# Editing an antibody against McrB

The target is McrB, a bacterial mitomycin resistance protein. Its site is mostly helical, with one patch running from acidic side chains to leucines and another mixing charged, polar and oily groups before ending in a loop.

Target sequence: MNPDKVQRSKLNTLTDLPNVGKAVAEDLGLLGITQPQDLAGQDAYEMYDRLCSLTATRHDPCMIDIFLSLVDFMQGNEPKPWWHFTEQRKAVLADKHSGFK

Starting antibody Fv: VH: QVQLVQSGAEVKKPGASVKVSCKASGYTFTVYLMHWVRQAPGQGLEWMGYIKPISGKTSYHQNFKDRVTMTRDTSISTAYMELSRLRSDDTAVYYCARNDGADPQATGFDIWGQGTTVTVSS VL: DIVMSQSPSSLSASVGDRVTITCKSSQSLQSFYFGKNALAWYQQKPGKSPKLLIYWASNRASGVPDRFSGSGSGTDFTLTISSLQPEDFATYYCQQSWNGITFGQGTKLEIK

Modelled complex:
């Protein structure tokens, strides 16, 4: 759903969540996430790693940004477009993958 | 009981098609990927592809994409694999296998069907 | 495809022996964030379906005896059986699931 249309009081299905369409809802189902409450305590990077392995596919990194937006929203924050998380994700991955000297 | 039960053995001529069924029971069919893997006599395992049962979307290995069709019927929790234009080197045991999407730490195929022997002979 | 190369292709051993089987991938199987490796090990007995032993390179699947262990990271992985039992004589396969799915060619473990 477009984040601008998300209403916290009306979270019945996965597609009621910000940035979640039919395709993302299917992928969440593969991770064992079938309703919004199942996102509680999840880690966006772990979700991405599991999804890639389960589907035998390297998904577009923006999928991490979508998962970050979902975890952030379920913590009580306002719904945000997934691209608000892109710089955060790039910084985290750069730190994890930065070489040593 | 979580199980995958496959259709019986088949004998085919070259150029024919075969359709193998895989009926799931004891779990929610639509939340797991269904993979198909084959094994020629005395050989190793060869991955053919998977289907997402909820949507019917598929991903095929390049070696099979022109000849394989994977489908499902969610009303009877059954997946299907059809292989066309059969050749003698398609003689194999064909397995369906479930990935464990419900265990966040599992990445393997935790449940396998019993296998379906397909023999292609002239 | 990511190529999975197993060594040895076959192996003879006695009950009570310690056995190691290696698996090498043509590309790293490590995940971006947690560094987990998308590698599984299977046991297959003649006429039977494969049985999952190890996932994430080192985690034992439910019901798998403690004598089975997996190790390795990146491109190099090992399955170890610490003390062979009569029921362990089988063929063993590694599998990657990082990009597509590829199995190793198998390692047949036979009684000496």
């Amino acid at each position: 759903m477009n984040p601008d249309k998300v209403q916290r009081s009306k979270l019945n299905t996965l597609t009621d969540l910000p940035n979640v369409g039919k395709a993302v809802a299917e992928d969440l189902g593969l991770l064992g996430i079938t309703q919004p409450q199942d996102l509680a305590g999840q880690d966006a990077y772990e979700m991405y790693d599991r999804l890639c392995s389960l589907t035998a596919t390297r998904h577009d990194p923006c999928m991490i940004d979508i998962f970050l937006s979902l975890v952030d929203f379920m913590q009580g924050n306002e719904p945000k477009p997934w691209w608000h998380f892109t710089e955060q994700r790039k910084a985290v991955l750069a730190d994890k993958h930065s070489g040593f000297k | 009981q979580v199980q995958l039960v496959q259709s019986g053995a088949e004998v085919k001529k070259p150029g024919a098609s075969v359709k193998v069924s895989c009926k799931a029971s004891g779990y929610t069919f639509t939340v797991y990927l269904m993979h198909w893997v084959r094994q020629a006599p005395g050989q190793g395992l060869e991955w053919m592809g998977y289907i997402k049962p909820i949507s019917g979307k598929t991903s095929y290995h390049q070696n099979f994409k022109d000849r394989v069709t994977m489908t499902r019927d969610t009303s009877i929790s059954t997946a299907y694999m059809e292989l066309s234009r059969l050749r003698s080197d398609d003689t194999a045991v064909y397995y369906c296998a479930r990935n464990d999407g419900a265990d966040p730490q599992a990445t393997g195929f935790d449940i396998w069907g019993q296998g379906t022997t397909v023999t292609v002979s002239s | 495809d990511i190529v999975m190369s197993q060594s040895p292709s076959s192996l003879s051993a006695s009950v009570g022996d310690r056995v190691t089987i290696t698996c090498k991938s043509s590309q790293s199987l490590q995940s971006f964030y947690f560094g987990k490796n998308a590698l599984a090990w299977y046991q297959q007995k003649p006429g039977k379906s494969p049985k999952l032993l190890i996932y994430w390179a080192s985690n034992r699947a439910s019901g798998v005896p403690d004598r089975f262990s997996g190790s390795g990271s990146g491109t190099d992985f090992t399955l170890t059986i610490s003390s062979l039992q009569p029921e362990d004589f089988a063929t063993y396969y590694c599998q990657q699931s990082w990009n597509g799915i590829t199995f190793g060619q198998g390692t047949k473990l036979e009684i000496k």

H: and L: mark the binder's heavy and light chains, each numbered sequentially, and target residues have no prefix. Every structure here, like every gain, loss and neutral result, is computed rather than measured. Each design is compared with the reference, the best design so far, which is initially the starting antibody.

## H:S55→K/L:Y33→K

H:S55, in CDR-H2, hydrogen-bonds to E26, while L:Y33, in CDR-L1, rests against Y45 and V92. Does putting lysine at both gain or lose affinity?

It is predicted to lose affinity. The model cannot place this variant reliably, so its contacts are unknown. Long, charged chains may be poor substitutes for a short hydroxyl and an aromatic ring, but neither edit can be blamed alone.

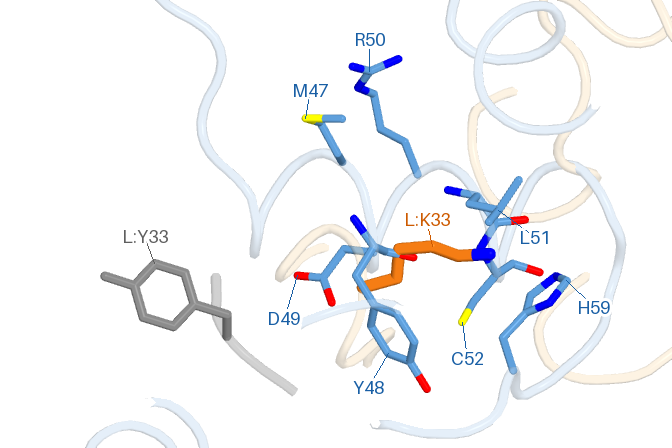
L:Y33→K laid onto the reference pose near Y48, D49 and C52, with the old side chain gray, the new one orange and target residues blue. The close-ups each come from a single predicted structure, whose polar contacts are dashed; the discussion ignores those that don't recur across predictions.

## H:V31→T/H:T107→S

H:V31, in CDR-H1, grazes G29 and L30, and H:T107, in CDR-H3, sits against S53. Are these conservative edits a help, a hindrance or neither?

Neither, by prediction, and the reference stays. H:T31 keeps the light contacts and also brushes T34, while H:S107 only skims S53. The methyl group lost from H:T107 appears to matter little in this pairing.

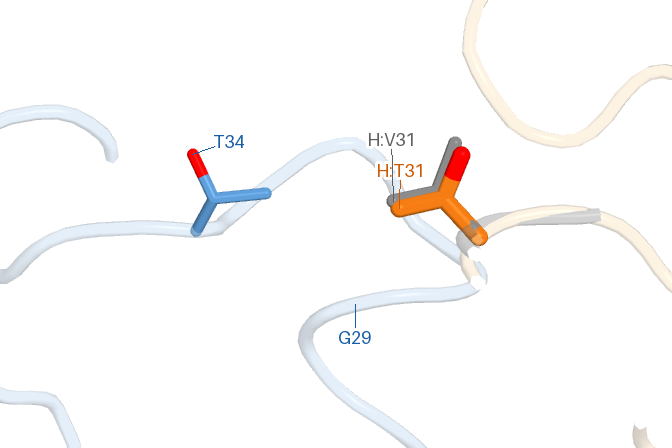
H:V31→T beside target residues G29 and T34.

## L:Y33→G

Glycine removes the ring that L:Y33 lays against Y45 and V92. What happens to affinity?

Predicted affinity holds steady, and the edit is not kept. The backbone of L:G33 hydrogen-bonds to D49, which may offset the lost packing. The ring thus seems dispensable, suggesting that its removal alone does not explain the lysine pair's decline.

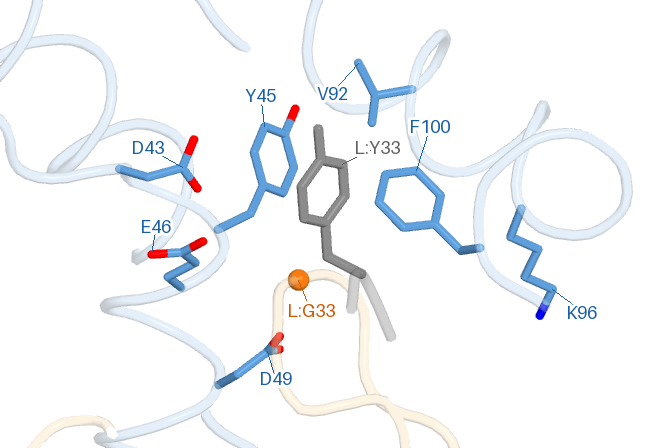
L:Y33→G with target residues including Y45, D49 and V92.

## H:L33→W/L:Y33→R

H:L33, in CDR-H1, nestles against L30 and T55, while L:Y33 meets Y45 and V92. Should we expect tryptophan and arginine to boost binding?

No, expect a decline. No dependable binding geometry emerges. Tryptophan may crowd the leucine's space, or arginine, like lysine, may sit poorly on the tyrosine's largely nonpolar patch. This pair cannot separate those possibilities.

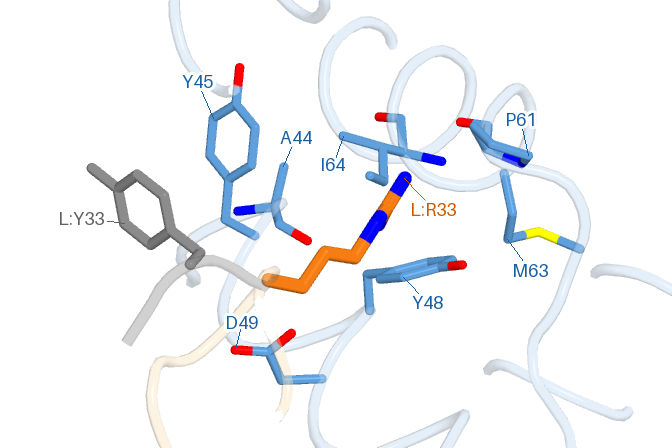
L:Y33→R laid onto the reference pose near target residues Y45, Y48, D49 and I64.

## L:S31→D

L:S31, in CDR-L1, lies against D49 and hydrogen-bonds to it. What is aspartate's predicted effect on binding?

Negative. The variant's pose is uncertain, but the chemistry suggests a reason. Serine's small hydroxyl can donate a hydrogen bond to the D49 carboxylate, whereas aspartate normally cannot, and it brings a like charge.

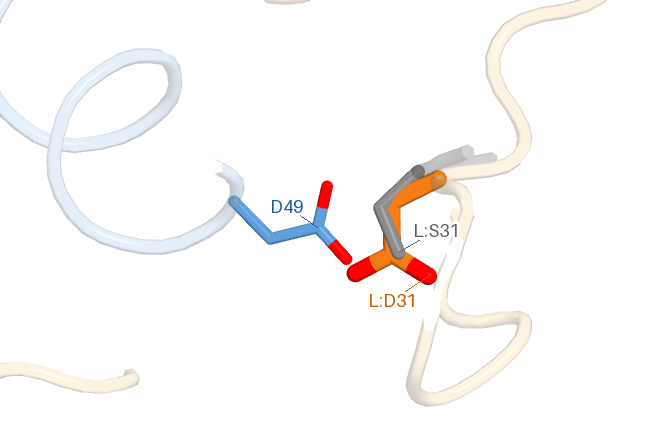
L:S31→D beside target residue D49.

## H:G101→M

H:G101, in CDR-H3, shares a backbone-to-backbone hydrogen bond with G32. Could methionine weaken the interaction?

Yes, it is predicted to, and the complex cannot be modelled with confidence. Glycine allows close approaches and backbone angles that other residues disfavor, so a long side chain may crowd the target or reshape the loop.

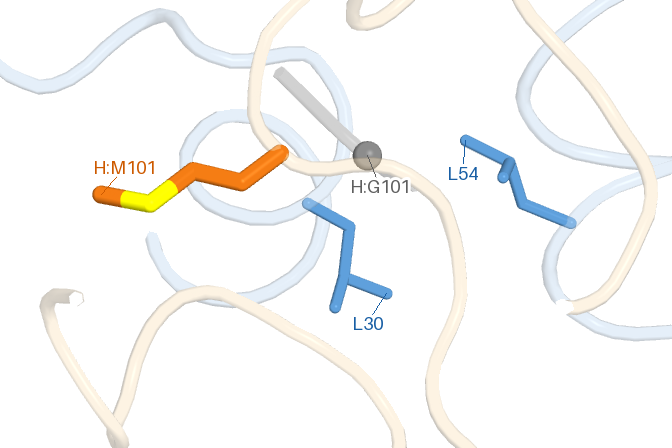
H:G101→M laid onto the reference pose near target residues L30 and L54.

## H:Y32→W/L:A38→H

H:Y32, in CDR-H1, just reaches L30, and L:A38, in CDR-L1, just reaches S53. Does enlarging both gain or lose affinity?

It loses computed affinity, leaving no trustworthy pose to inspect. A faint contact need not mean spare room: either larger residue could disturb the antibody's own loop packing.

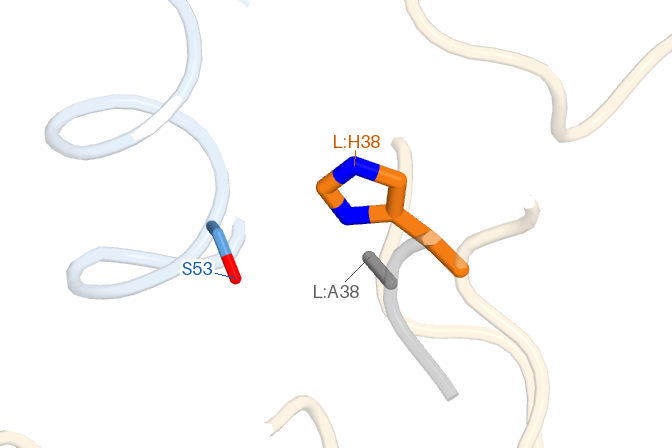
L:A38→H beside target residue S53.

## H:Y50→V

H:Y50, in CDR-H2, leans on T55 and hydrogen-bonds to its backbone. Is valine a help, a hindrance or neither?

A hindrance to predicted binding. The new contacts are unresolved, but valine has neither tyrosine's reach nor its hydroxyl, so it probably gives up both interactions.

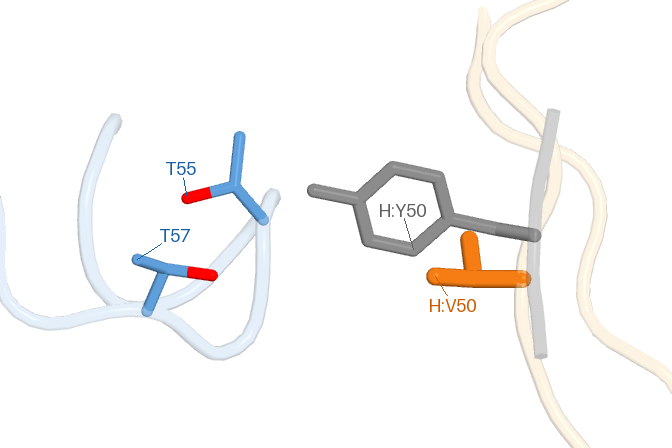
H:Y50→V with target residues T55 and T57.

## L:S31→R/L:W56→N

L:S31 hydrogen-bonds to D49, and L:W56, in CDR-L2, covers R50 and S53. What happens to affinity with arginine and asparagine in their places?

Modelled affinity falls, and the binder's placement is unclear. Arginine complements D49 in charge but, like aspartate, may not fit where a small hydroxyl does. Losing tryptophan's broad surface could equally be responsible.

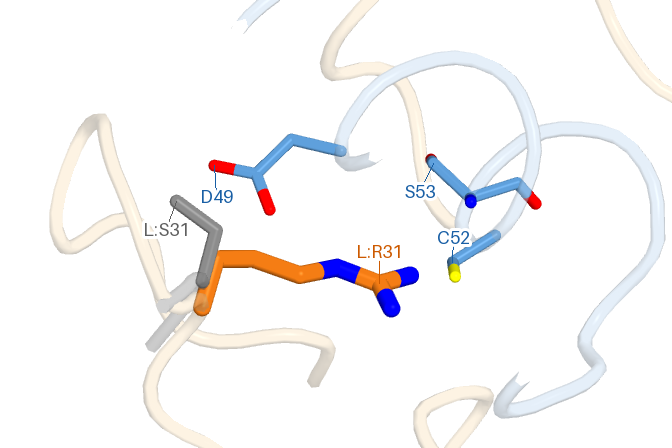
L:S31→R with target residues D49, C52 and S53.

## H:N99→A/L:F32→E

H:N99, in CDR-H3, presses against L54, while L:F32, in CDR-L1, hydrogen-bonds to H97 through its backbone. Should we expect this pair to boost binding?

Yes, a boost is predicted, and this design becomes the reference. H:A99 only grazes L54, and L:E32 loses the backbone bond, lightly touching L93, K96, H97 and F100. Elsewhere, L:S97 gains packing against S53 while L:S31 loses its packing against D49.

These contacts do not readily explain the gain. Glutamate may suit the neighborhood of the positive K96, but neither edit is tested alone.

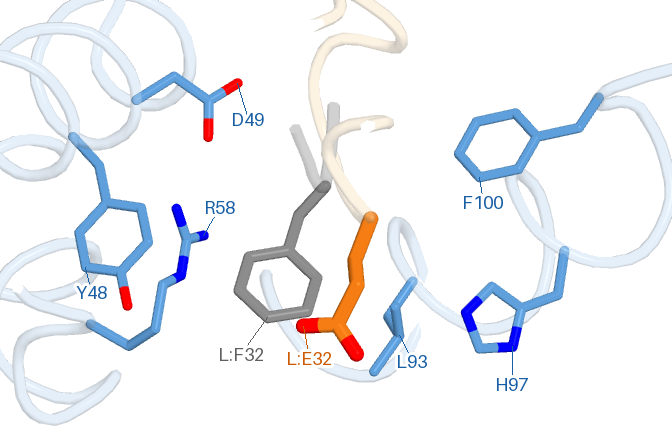
L:F32→E with target residues including L93, H97 and F100.

## H:P104→W/L:E32→W

The backbone of H:P104, in CDR-H3, hydrogen-bonds to R50, and L:E32 skims L93, K96, H97 and F100. What is the predicted effect of two tryptophans on binding?

Strongly negative, with no reliable pose. Replacing proline may loosen the loop that presents the backbone to R50, and replacing glutamate trades charge for bulk. Either or both could contribute.

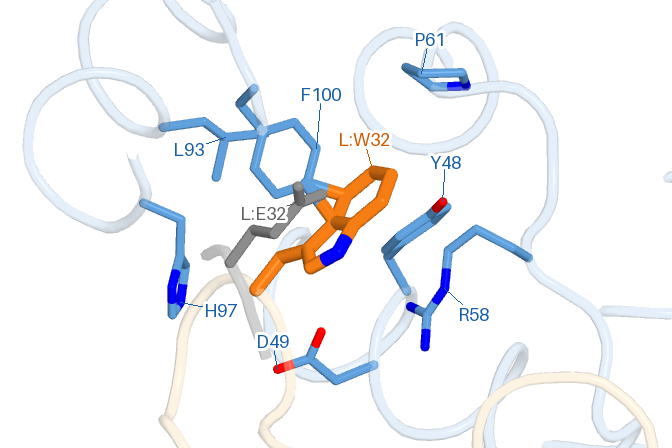
L:E32→W with target residues including Y48, L93 and H97.

## L:W98→Q

L:W98, in CDR-L3, lies against R58. Does glutamine gain or lose affinity?

Neither gain nor loss is predicted, so tryptophan stays. L:Q98 only brushes A56 and T57. However, L:S31 regains its packing against D49, and L:F34 picks up packing against Y45 and a backbone hydrogen bond to D49. These CDR-L1 contacts may compensate for the loss at R58.

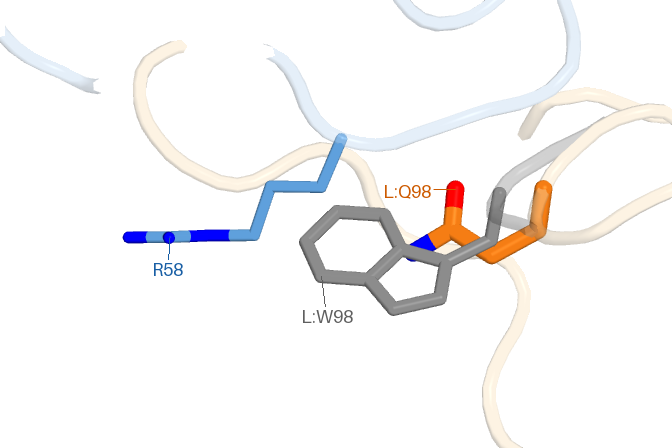
L:W98→Q beside target residue R58.

## H:A102→G/L:G35→N

H:A102, in CDR-H3, makes glancing contact with L30, L31 and G32, as does L:G35, in CDR-L1, with F100. Do these edits help, hinder or do neither?

Neither, according to the prediction, and they are not kept. H:G102 has no persistent target contact, and L:N35 just reaches K96. Both positions appear peripheral.

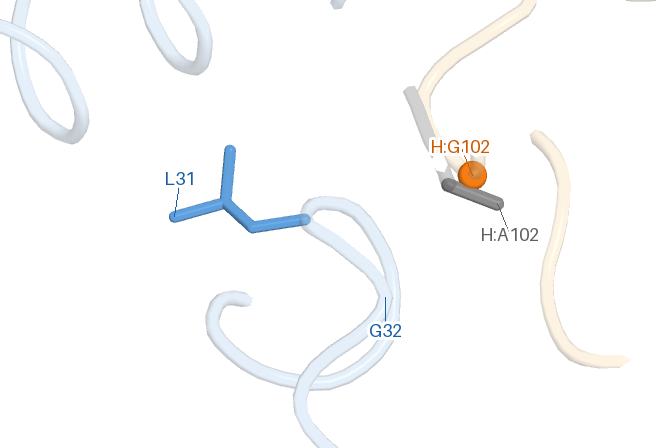
H:A102→G with target residues L31 and G32.

## H:V31→G

H:V31 lightly touches G29 and L30. What happens to affinity when its side chain is removed?

Predicted affinity rises, and the edit joins the reference. H:G31 grazes the same residues, while L:Y33 loses packing against Y48, so contacts do not account for the gain. Valine and the earlier threonine both branch next to the backbone, and glycine may let the loop relax in a way that neither allows.

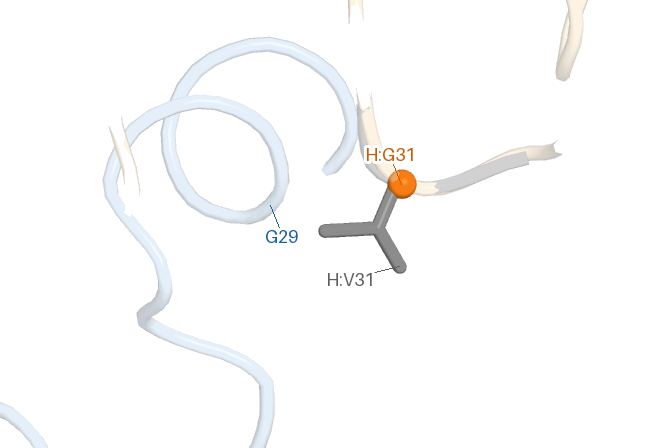
H:V31→G beside target residue G29.

## L:F34→T

In the reference, L:F34 in CDR-L1 rests against E46. Should we expect threonine to boost binding?

Yes, a large boost is predicted, and the edit is carried forward. L:T34 fits against both Y45 and E46 and hydrogen-bonds to D49. Threonine probably suits this acidic stretch of helix because it preserves packing while offering a hydroxyl, which phenylalanine lacks, to a nearby carboxylate.

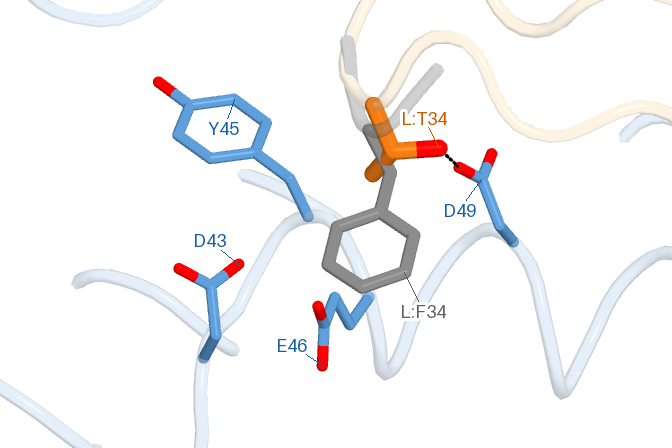
L:F34→T with target residues D43, Y45, E46 and D49.

## H:A102→Y

H:A102 sits at the fringe of L30, L31 and G32. Could a bulky tyrosine weaken the interaction?

Unlikely: predicted binding stays similar, and alanine remains. H:Y102 settles against G32 without evident benefit. Since glycine is also tolerated here, this position probably has room to spare and contributes little.

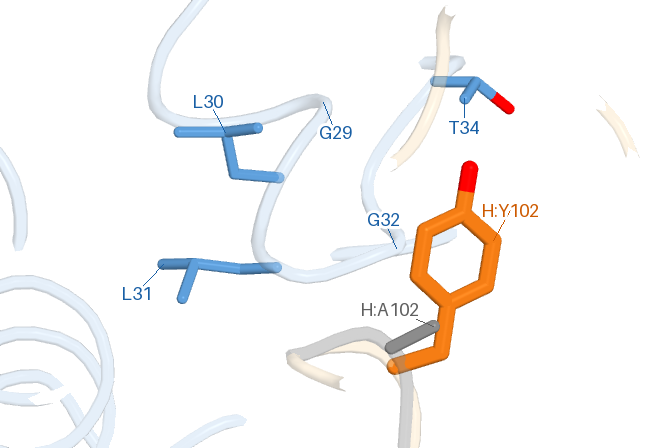
H:A102→Y with target residues including L30, L31 and G32.

## The final design and what McrB wants

The best design overall carries H:V31→G/H:N99→A/L:F32→E/L:F34→T. It is predicted to bind far better than the start, and its interface is modelled with confidence.

Final sequence: VH: QVQLVQSGAEVKKPGASVKVSCKASGYTFTGYLMHWVRQAPGQGLEWMGYIKPISGKTSYHQNFKDRVTMTRDTSISTAYMELSRLRSDDTAVYYCARADGADPQATGFDIWGQGTTVTVSS VL: DIVMSQSPSSLSASVGDRVTITCKSSQSLQSEYTGKNALAWYQQKPGKSPKLLIYWASNRASGVPDRFSGSGSGTDFTLTISSLQPEDFATYYCQQSWNGITFGQGTKLEIK

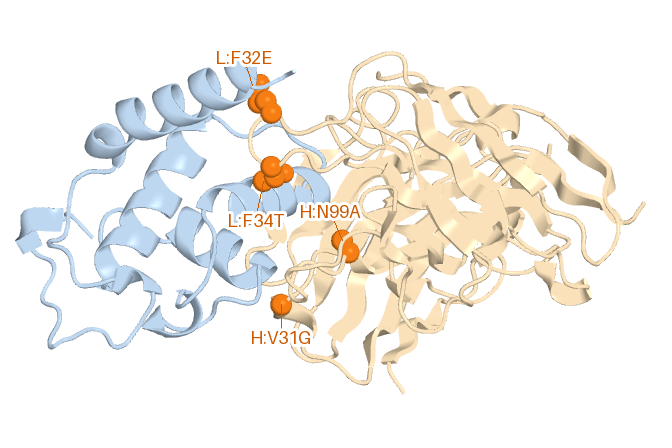
The whole final complex, with the target pale blue, the binder pale orange and side chains that differ from the start as orange spheres.

The predictions favor small hydroxyl side chains along the helix bearing D49 and S53. L:S31 and L:T34 hydrogen-bond to D49, while L:S97 and H:T107 do the same to S53. The clearest support comes from single edits: threonine at L:34 greatly improves predicted binding, and aspartate at L:31 reduces it.

Around this polar center, they favor nonpolar and aromatic packing, with H:L33 against L30, L54 and T55, H:Y50 against T55, and L:W56 against D49 and R50. Of these, only H:Y50 is tested alone. The final model also pairs H:K52 with D27 and H:K57 with E26 in salt bridges, and joins the backbones of L:G100 and A56 with a hydrogen bond.

Elsewhere in the loops, the predictions prefer glycine at H:31 and H:101, and H:A99 together with L:E32, while H:102 and L:98 tolerate the changes tried. They argue against shrinking H:Y50 to valine, putting a charge at L:31 or adding bulk at H:101. Every pair that introduces tryptophan, or a positive charge at L:33, also fares worse, though the individual culprits are unresolved. Overall, the modelled site rewards a well-placed hydroxyl more than a bigger side chain.